The target is a putative zinc ribbon domain-containing protein from bacteria, or possibly one domain of it. Its site combines a largely hydrophobic helical surface with loops that carry both nonpolar and charged side chains.

Target sequence: MARKCVSCGMPLRMAADCPGGDMSKDYCVHCAKPDGAMKSYGEVHRGMSQFLMRTQGIDAEAAERMATKMMAGMPAWAKA

Starting antibody Fv: VH: QITLKESGPTLVKPTQTLTLTCTFSGFSGEFFWMYLSWIRQPPGKALEWLASISWFDRKRYNPSLKSRLTVTKDTSKNQVVLTMTNMDPVDTATYYCARDKQHTFDYWGQGTLVTVSS VL: DIQMTQSPSSLSTSVGDRVTITCRASQDIDDLLAWYQQKPGKAPKLLIYDADKLESGVASRFSGSGSGTDFTFTISSLQPEDVATYFCQQMNSYPLTFGQGTKLEIK

Modelled complex:
């Protein structure tokens, strides 16, 4: 089926899901910097934490812990 | 528990600008990458995708309408706003907001009918 | 833009009958197609995605098949609550586009 962003788990189904429309990329537009390179762990973690705080109504510490747990399951952030 | 609700005027005159608001709640945190989309349906006709916006402010517009459409969000109010300029009677339709789960629409608002007439 | 053409435009059949609706894409969309049910005055409801995958909570009498340009939606045994208009939607490229719909009625 559709492969998934190695950083955040978003399915990559069409060119528009990938930076610059480049389907050879294994990360999504949301996990890309403006120049097309993949965001750092810290950048993704901050974005995910902010999303969780706003949508789940939880404080920053809880959101950061939840983001850490979610990212630990992703290929880009899992320890080798 | 996911809710989406459209609000805005039900009657607009030709040439006026339509502004619609979608208020949303109950989204799961594990899908932070999904979009909210605006879709319209003229009476008795097919659905037409208009615009999408993600949490990270990525925007997509139907190219046939791009010059008339603007989508924005206000995350502090859990709202997405669609603006459509230069309304015409052919734009009479029910306007929906929907959760865009990887290019399918798995949750929809009830829709709001917008009539464009003099 | 990818055009989605459905047939038939309307269909009248009996409770318990097998219903088949087809959708054709103007170009190859792989298996990237969804099916929706829409009852009068209501928003569409997603039934099937990726051509053949049943959305959670959707009855098993609904199914889909196909790939490329030709797709089929099936109700194995029509129930009274299945009276609705059914739409296909391509998930392949922007702009996302929908079929015109098939109105299903019971005799």
């Amino acid at each position: 089926m559709a492969r998934k962003c190695v950083s955040c788990g978003m399915p990559l189904r069409m060119a528009a899901d990938c930076p610059g429309g480049d389907m050879s990329k294994d990360y999504c537009v949301h996990c890309a910097k403006p120049d097309g390179a993949m965001k750092s762990y810290g950048e993704v973690h901050r974005g995910m934490s902010q999303f969780l705080m706003r949508t789940q109504g939880i404080d920053a510490e809880a959101a950061e812990r939840m983001a850490t747990k979610m990212m630990a399951g992703m290929p880009a952030w899992a320890k080798a | 528990q996911i809710t989406l609700k459209e609000s805005g005027p039900t009657l607009v005159k030709p040439t006026q600008t339509l502004t619609l608001t979608c208020t949303f709640s109950g989204f799961s945190g594990e899908f932070f990458w999904m979009y909210l989309s605006w879709i319209r349906q003229p009476p008795g006709k097919a659905l037409e995708w208009l615009a999408s916006i993600s949490w990270f402010d990525r925007k997509r517009y139907n190219p046939s309408l791009k010059s008339r459409l603007t989508v924005t969000k206000d995350t502090s109010k859990n709202q997405v706003v669609l603006t459509m300029t230069n309304m015409d009677p052919v734009d009479t339709a029910t306007y929906y907001c929907a959760r865009d789960k990887q290019h399918t629409f798995d949750y929809w608002g009830q829709g709001t009918l917008v009539t464009v007439s003099s | 833009d990818i055009q989605m053409t459905q047939s038939p435009s309307s269909l009248s059949t009996s409770v318990g009958d097998r219903v088949t609706i087809t959708c054709r894409a103007s170009q190859d969309i792989d298996d990237l197609l969804a099916w929706y049910q829409q009852k009068p005055g209501k928003a569409p409801k997603l039934l099937i995605y990726d051509a053949d995958k049943l959305e959670s909570g959707v009855a098993s009498r609904f199914s889909g098949s196909g790939s490329g340009t030709d797709f089929t939606f099936t109700i194995s045994s029509l129930q009274p609550e299945d009276v609705a208009t059914y739409f296909c939607q391509q998930m392949n490229s922007y702009p996302l586009t929908f079929g015109q719909g098939t109105k299903l009625e019971i005799k």

Binder residues are marked HC (heavy chain) or LC (light chain) and numbered sequentially along each chain; unmarked residues belong to the target. All structures and binding effects are computed rather than measured, and may be mistaken.

The first trial swaps HC Trp33 to Glu, HC Tyr35 to Thr and HC Phe56 to His. All three original residues touch His30, and the tryptophan also meets Cys8, Met10 and Pro11. What these swaps do to predicted binding is weaken it greatly. The variant cannot be placed reliably, perhaps because so much aromatic surface goes at once.

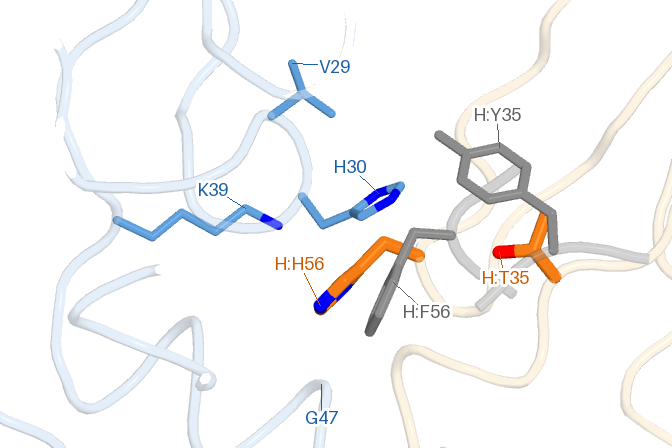
HC Phe56 to His and HC Tyr35 to Thr near Val29, His30 and Gly47, with old side chains gray, new ones orange and target residues blue. Here and below, any dashes link polar atoms that lie close in one sampled model; the text goes by what most predictions agree on, which may be fewer bonds.

Trial 2 swaps HC Gly29 to Ala, LC Asn92 to Met and LC Ser93 to Thr. The glycine grazes Phe51, Leu52, Gln56 and Met70, and the LC pair grazes Met14. For modelled binding, the set is neutral and is not kept. The alanine rests against Gln56, while the LC positions remain peripheral, which may explain the indifference.

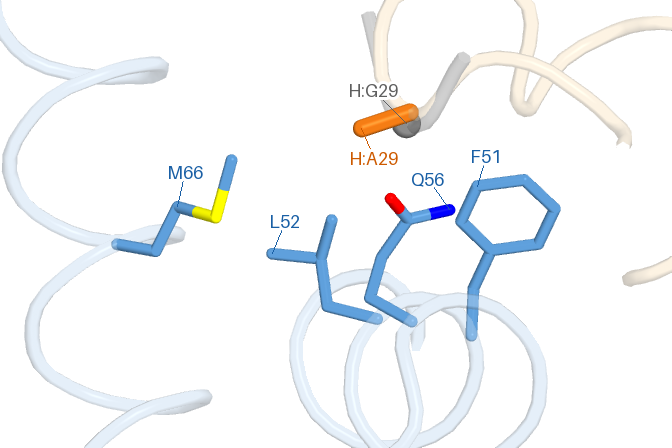
HC Gly29 to Ala near Phe51, Leu52 and Gln56.

Trial 3 combines HC Gly29 to Met, HC Trp33 to Val and HC His103 to Val. The tryptophan hydrogen-bonds through its backbone to His30, and the histidine bonds to Asp17 beside Arg13 and Met14. Predicted affinity is severely compromised. No dependable pose emerges; losing two well-connected side chains is a plausible cause.

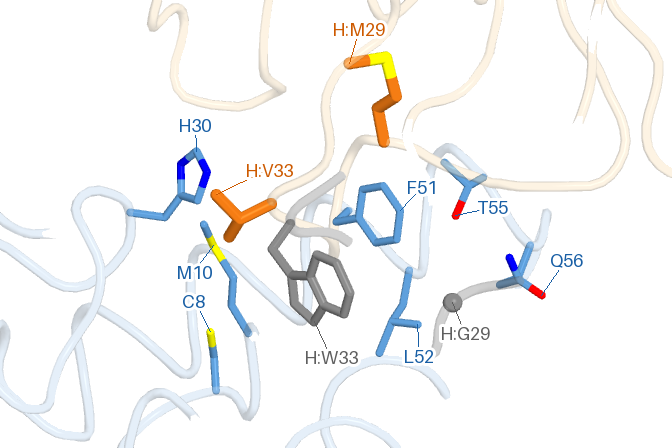
HC Trp33 to Val and HC Gly29 to Met, overlaid on the earlier pose near Cys8, His30 and Phe51.

Trial 4 joins HC Gly29 to Met with LC Leu32 to Asp and LC Asn92 to Gly. The original residues only brush the Phe51 region, Arg13 and Met14, respectively. Computed against the starting design, the outcome is strongly negative for binding. The binder's placement becomes uncertain, which those faint contacts do not explain.

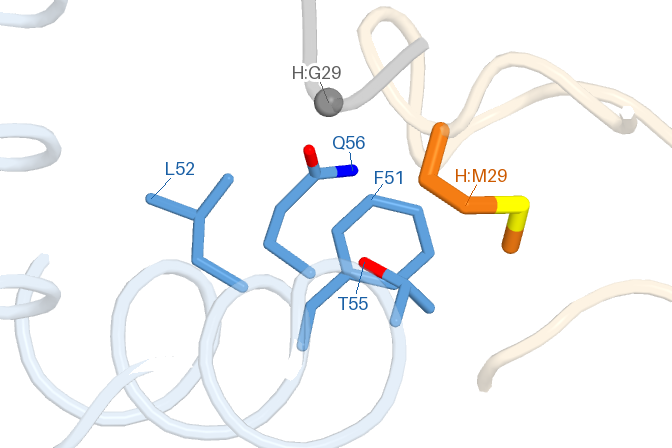
HC Gly29 to Met near Phe51, Leu52, Thr55 and Gln56.

Trial 5 swaps HC Phe32 to Tyr, HC Ser54 to Pro and LC Ser93 to Arg. The phenylalanine sits among Cys8, Met48 and Phe51, and the serines skim His30 and Met14. On the target, this is a probable wash in the model, so the starting design stays. Tyrosine keeps the same neighbours, suggesting that this patch tolerates an added hydroxyl.

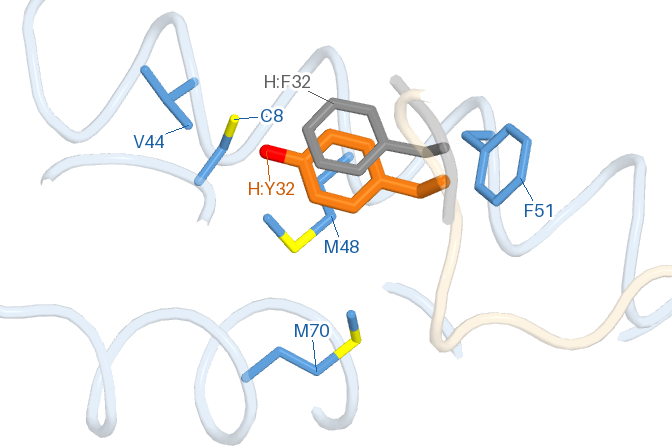
HC Phe32 to Tyr near Cys8, Met48 and Phe51.

Trial 6 swaps HC Glu30 to Thr, HC Trp33 to Phe and LC Met91 to Trp. The glutamate has no stable partner, the tryptophan covers Cys8, Met10 and Pro11, and the methionine brushes Arg13 and Met14. Their predicted effect on binding is to weaken it sharply. No reliable pose remains to show whether the smaller HC ring, the bulkier LC residue or the lost charge is responsible.

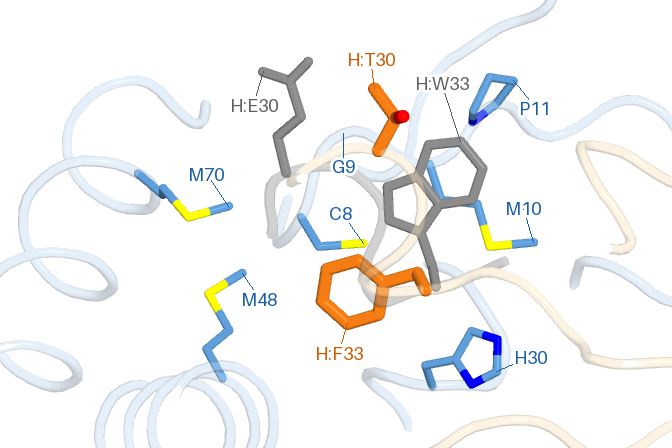
HC Trp33 to Phe and HC Glu30 to Thr near Cys8, Met10, Pro11 and His30.

Trial 7 swaps HC Phe32 to Trp and HC Phe56 to Asp. The first phenylalanine touches Cys8, Met48 and Phe51, the second His30 and Gly47. For predicted binding, the pair is highly beneficial, and the variant becomes the working design. HC Trp32 keeps the old contacts and adds Gly47, while HC Asp56 hydrogen-bonds to His30. The larger ring probably fills the hydrophobic patch better and the carboxylate suits a polar histidine, but their contributions cannot be separated.

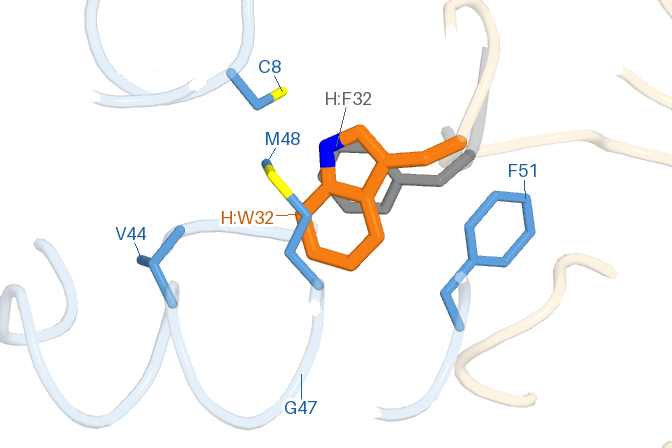
HC Phe32 to Trp near Cys8, Gly47, Met48 and Phe51.

Trial 8 swaps HC Gly29 to Met and HC Trp33 to Asn. In the working design, the glycine has no lasting contact and the tryptophan lies against Cys8 and His30. Expected affinity is heavily compromised. The methionine reaches Leu52 and Gln56 and the asparagine meets Met10 and His30, but HC Gln102 loses its Met10 contact and its bond to the Pro11 backbone. A small polar residue may support this loop less well than an indole.

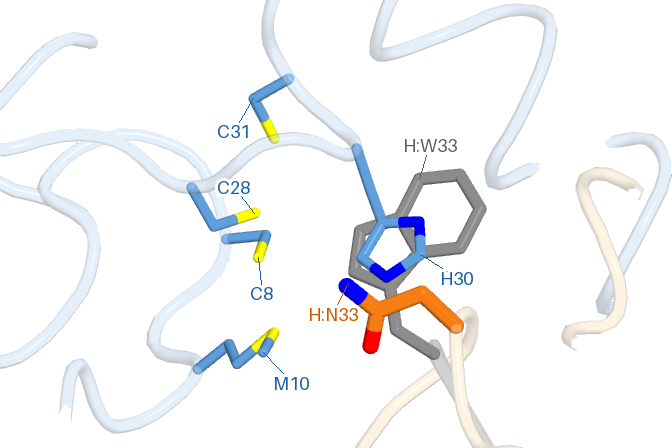
HC Trp33 to Asn near Cys8, Met10 and His30.

Trial 9 swaps HC Trp33 to Leu, beside Cys8 and His30, and LC Asp50 to Ala, where the aspartate forms a salt bridge with Arg13. Computed against the working design, the result is negative for binding. The leucine finds no stable partner, the salt bridge disappears, and the binder shifts, drawing HC Trp32 off Gly47, Met48 and Phe51. Either lost anchor could account for this.

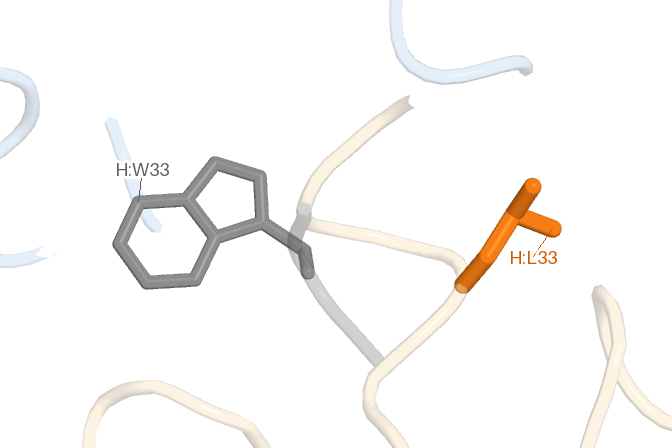
HC Trp33 to Leu, with the earlier binder overlaid on the new pose.

Trial 10 swaps HC Gly29 to Ala and LC Ser93 to Thr; of the old residues, only the serine brushes the target, at Met14. The prediction is a probable wash, and neither swap is kept. The alanine touches Met70 and the threonine stays marginal, so both positions seem to accept small additions without benefit.

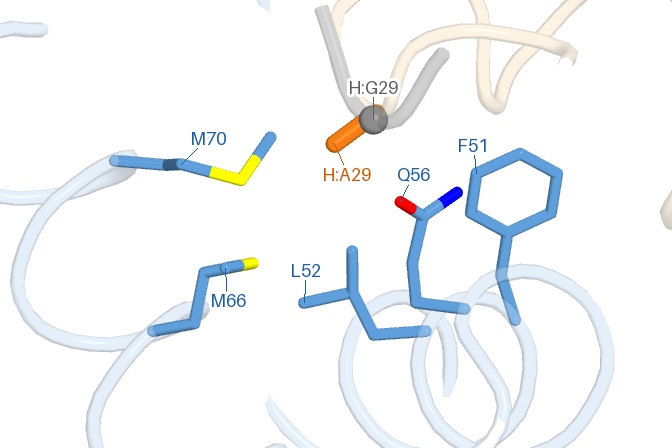
HC Gly29 to Ala near Phe51, Gln56 and Met70.

Trial 11 swaps HC Leu36 to Arg, HC Gln102 to Asp and LC Met91 to Gly. The leucine has no regular contact, the glutamine hydrogen-bonds with Pro11, Arg13 and Asp17, and the methionine leans on Arg13. What the swaps do to modelled binding is strengthen it, and all three are carried forward. The arginine stays out of contact, the glycine skims Met14, and HC Asp102 touches Pro11 close to the like charge of Asp17. These contacts do not explain the gain. It may come from a shifted pose, in which HC Trp32 reaches Val44 and LC Asp31 forms a salt bridge with Arg13.

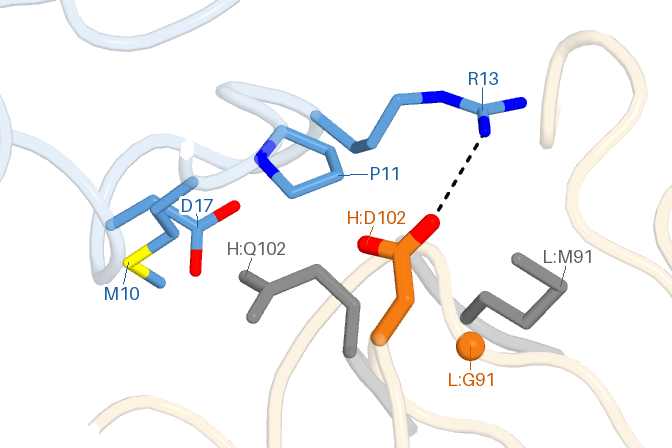
HC Gln102 to Asp and LC Met91 to Gly near Pro11, Arg13 and Asp17.

Trial 12 swaps HC Asp56 to Ser and HC Asp102 to Asn. The first aspartate bonds to His30, and the second touches Pro11 near Asp17. For predicted binding, the pair is neutral, and the working design stands. Serine preserves the His30 bond, suggesting that a short polar group matters more there than charge. Asparagine removes the like-charge pairing but makes only faint contacts.

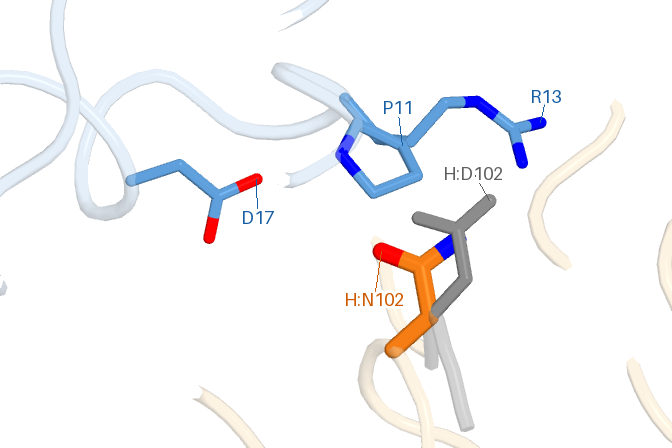
HC Asp102 to Asn near Pro11, Arg13 and Asp17.

Trial 13 swaps HC Arg58 to Tyr, HC Arg60 to Tyr and HC Thr104 to Arg. The first arginine touches Val29, the second bonds to the Ala16 backbone, and the threonine has no consistent partner. Predicted affinity is improved, and all three swaps enter the working design. HC Tyr58 lies against Val29 and His30 and hydrogen-bonds to the Val29 backbone, while the other two make little or no contact. A ring offering both packing and a hydroxyl is the likeliest cause, though it is not tested alone.

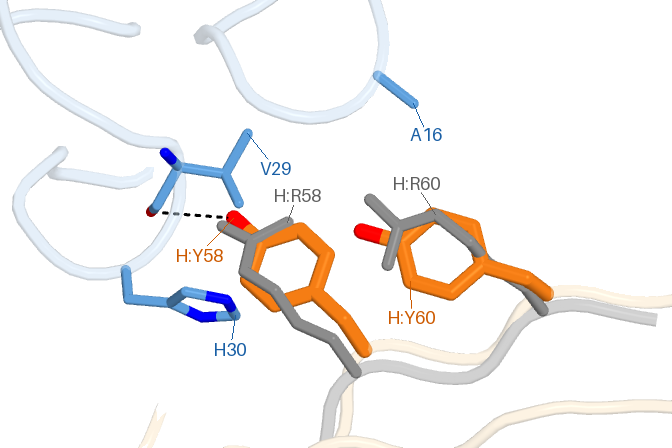
HC Arg58 to Tyr and HC Arg60 to Tyr near Ala16, Val29 and His30.

Trial 14 swaps HC Trp32 to Ile, HC Trp33 to Phe and HC Asp56 to Gln. The old residues engage the patch around Met48, the Met10 and Pro11 loop, and His30, respectively. Computed against the working design, the outcome is strongly negative for binding. Isoleucine reaches only Phe51 and Met70, phenylalanine meets Cys8, Gly9 and Met10, and glutamine touches His30 without bonding. HC Tyr35 also loses its His30 bond. An underfilled patch and lost hydrogen bonds probably both contribute.

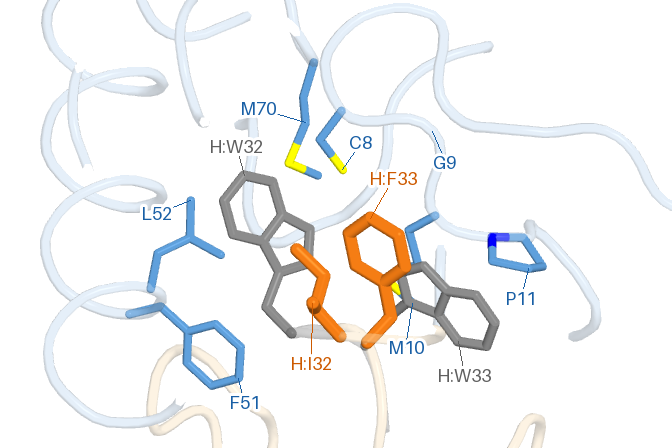
HC Trp32 to Ile and HC Trp33 to Phe near Cys8, Met10, Phe51 and Met70, with the earlier binder overlaid on the new pose.

Trial 15 swaps HC Trp55 to Gln and HC His103 to Asn. The tryptophan covers Gln50 and Phe51, and the histidine touches Met14 and bonds to Asp17. On the target, the model points to a probable large impairment. The pose moves: glutamine keeps only Phe51, and asparagine turns to Pro11 and Arg13. The two rings may help hold the binder in register.

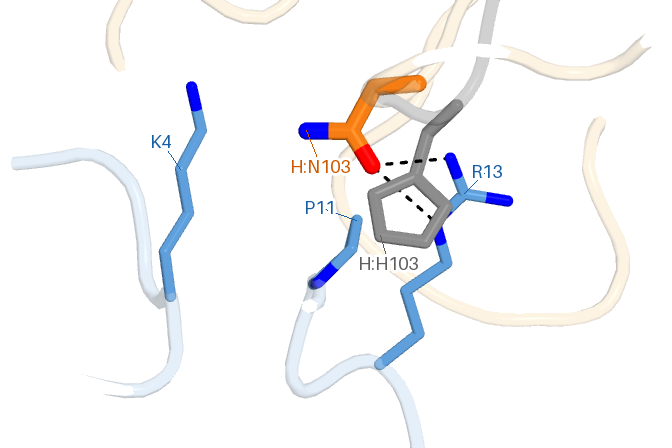
HC His103 to Asn near Lys4, Pro11 and Arg13, with the earlier binder overlaid on the new pose.

Trial 16 swaps HC His103 to Lys and LC Gly91 to Val. The histidine engages Met14 and Asp17, and the glycine grazes Met14. What this does to predicted binding is weaken it. Lysine keeps Met14 and forms a salt bridge with Asp17, and valine stays marginal, but LC Asp31 loses its bridge to Arg13 and HC Trp32 leaves His30. Those losses may outweigh the new charge pair.

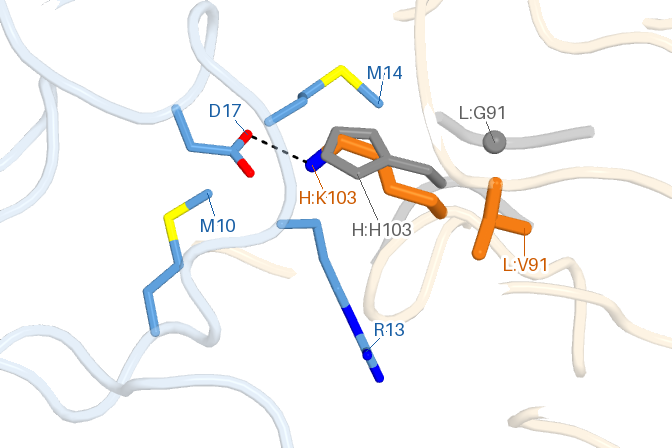
HC His103 to Lys and LC Gly91 to Val near Arg13, Met14 and Asp17.

The best design is that of trial 13, which has a confidently modelled interface and is predicted to bind far better than the start. It carries HC Trp32, HC Arg36, HC Asp56, HC Tyr58, HC Tyr60, HC Asp102, HC Arg104 and LC Gly91.

Final sequence: VH: QITLKESGPTLVKPTQTLTLTCTFSGFSGEFWWMYRSWIRQPPGKALEWLASISWDDYKYYNPSLKSRLTVTKDTSKNQVVLTMTNMDPVDTATYYCARDKDHRFDYWGQGTLVTVSS VL: DIQMTQSPSSLSTSVGDRVTITCRASQDIDDLLAWYQQKPGKAPKLLIYDADKLESGVASRFSGSGSGTDFTFTISSLQPEDVATYFCQQGNSYPLTFGQGTKLEIK

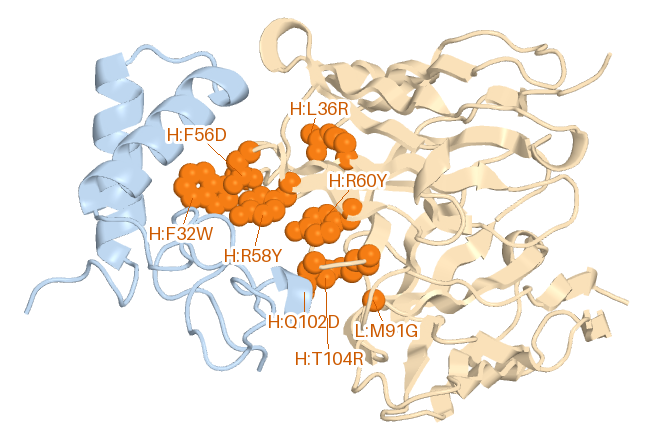
The final complex, with the target pale blue, the binder pale orange and side chains that differ from the start as orange spheres.

The predictions favor large aromatics on this target's hydrophobic surface: HC Trp32 and HC Phe31 against Cys8, Met48 and Phe51, HC Trp55 against Gln50 and Phe51, and HC Trp33 on Met10 and Pro11. Around Val29 and His30 they favor hydrogen-bonding side chains, namely HC Tyr35, HC Tyr58 and a short polar residue at HC position 56. Arg13 is met by the acids LC Asp31, LC Asp50 and HC Asp102, and Asp17 by HC His103.

They disfavor replacing HC Trp33 or HC His103 and shrinking HC Trp32 or HC Trp55, and they show no gain from small additions at HC Gly29 or LC Ser93. Since every trial combines swaps, each of these single-position preferences remains an inference.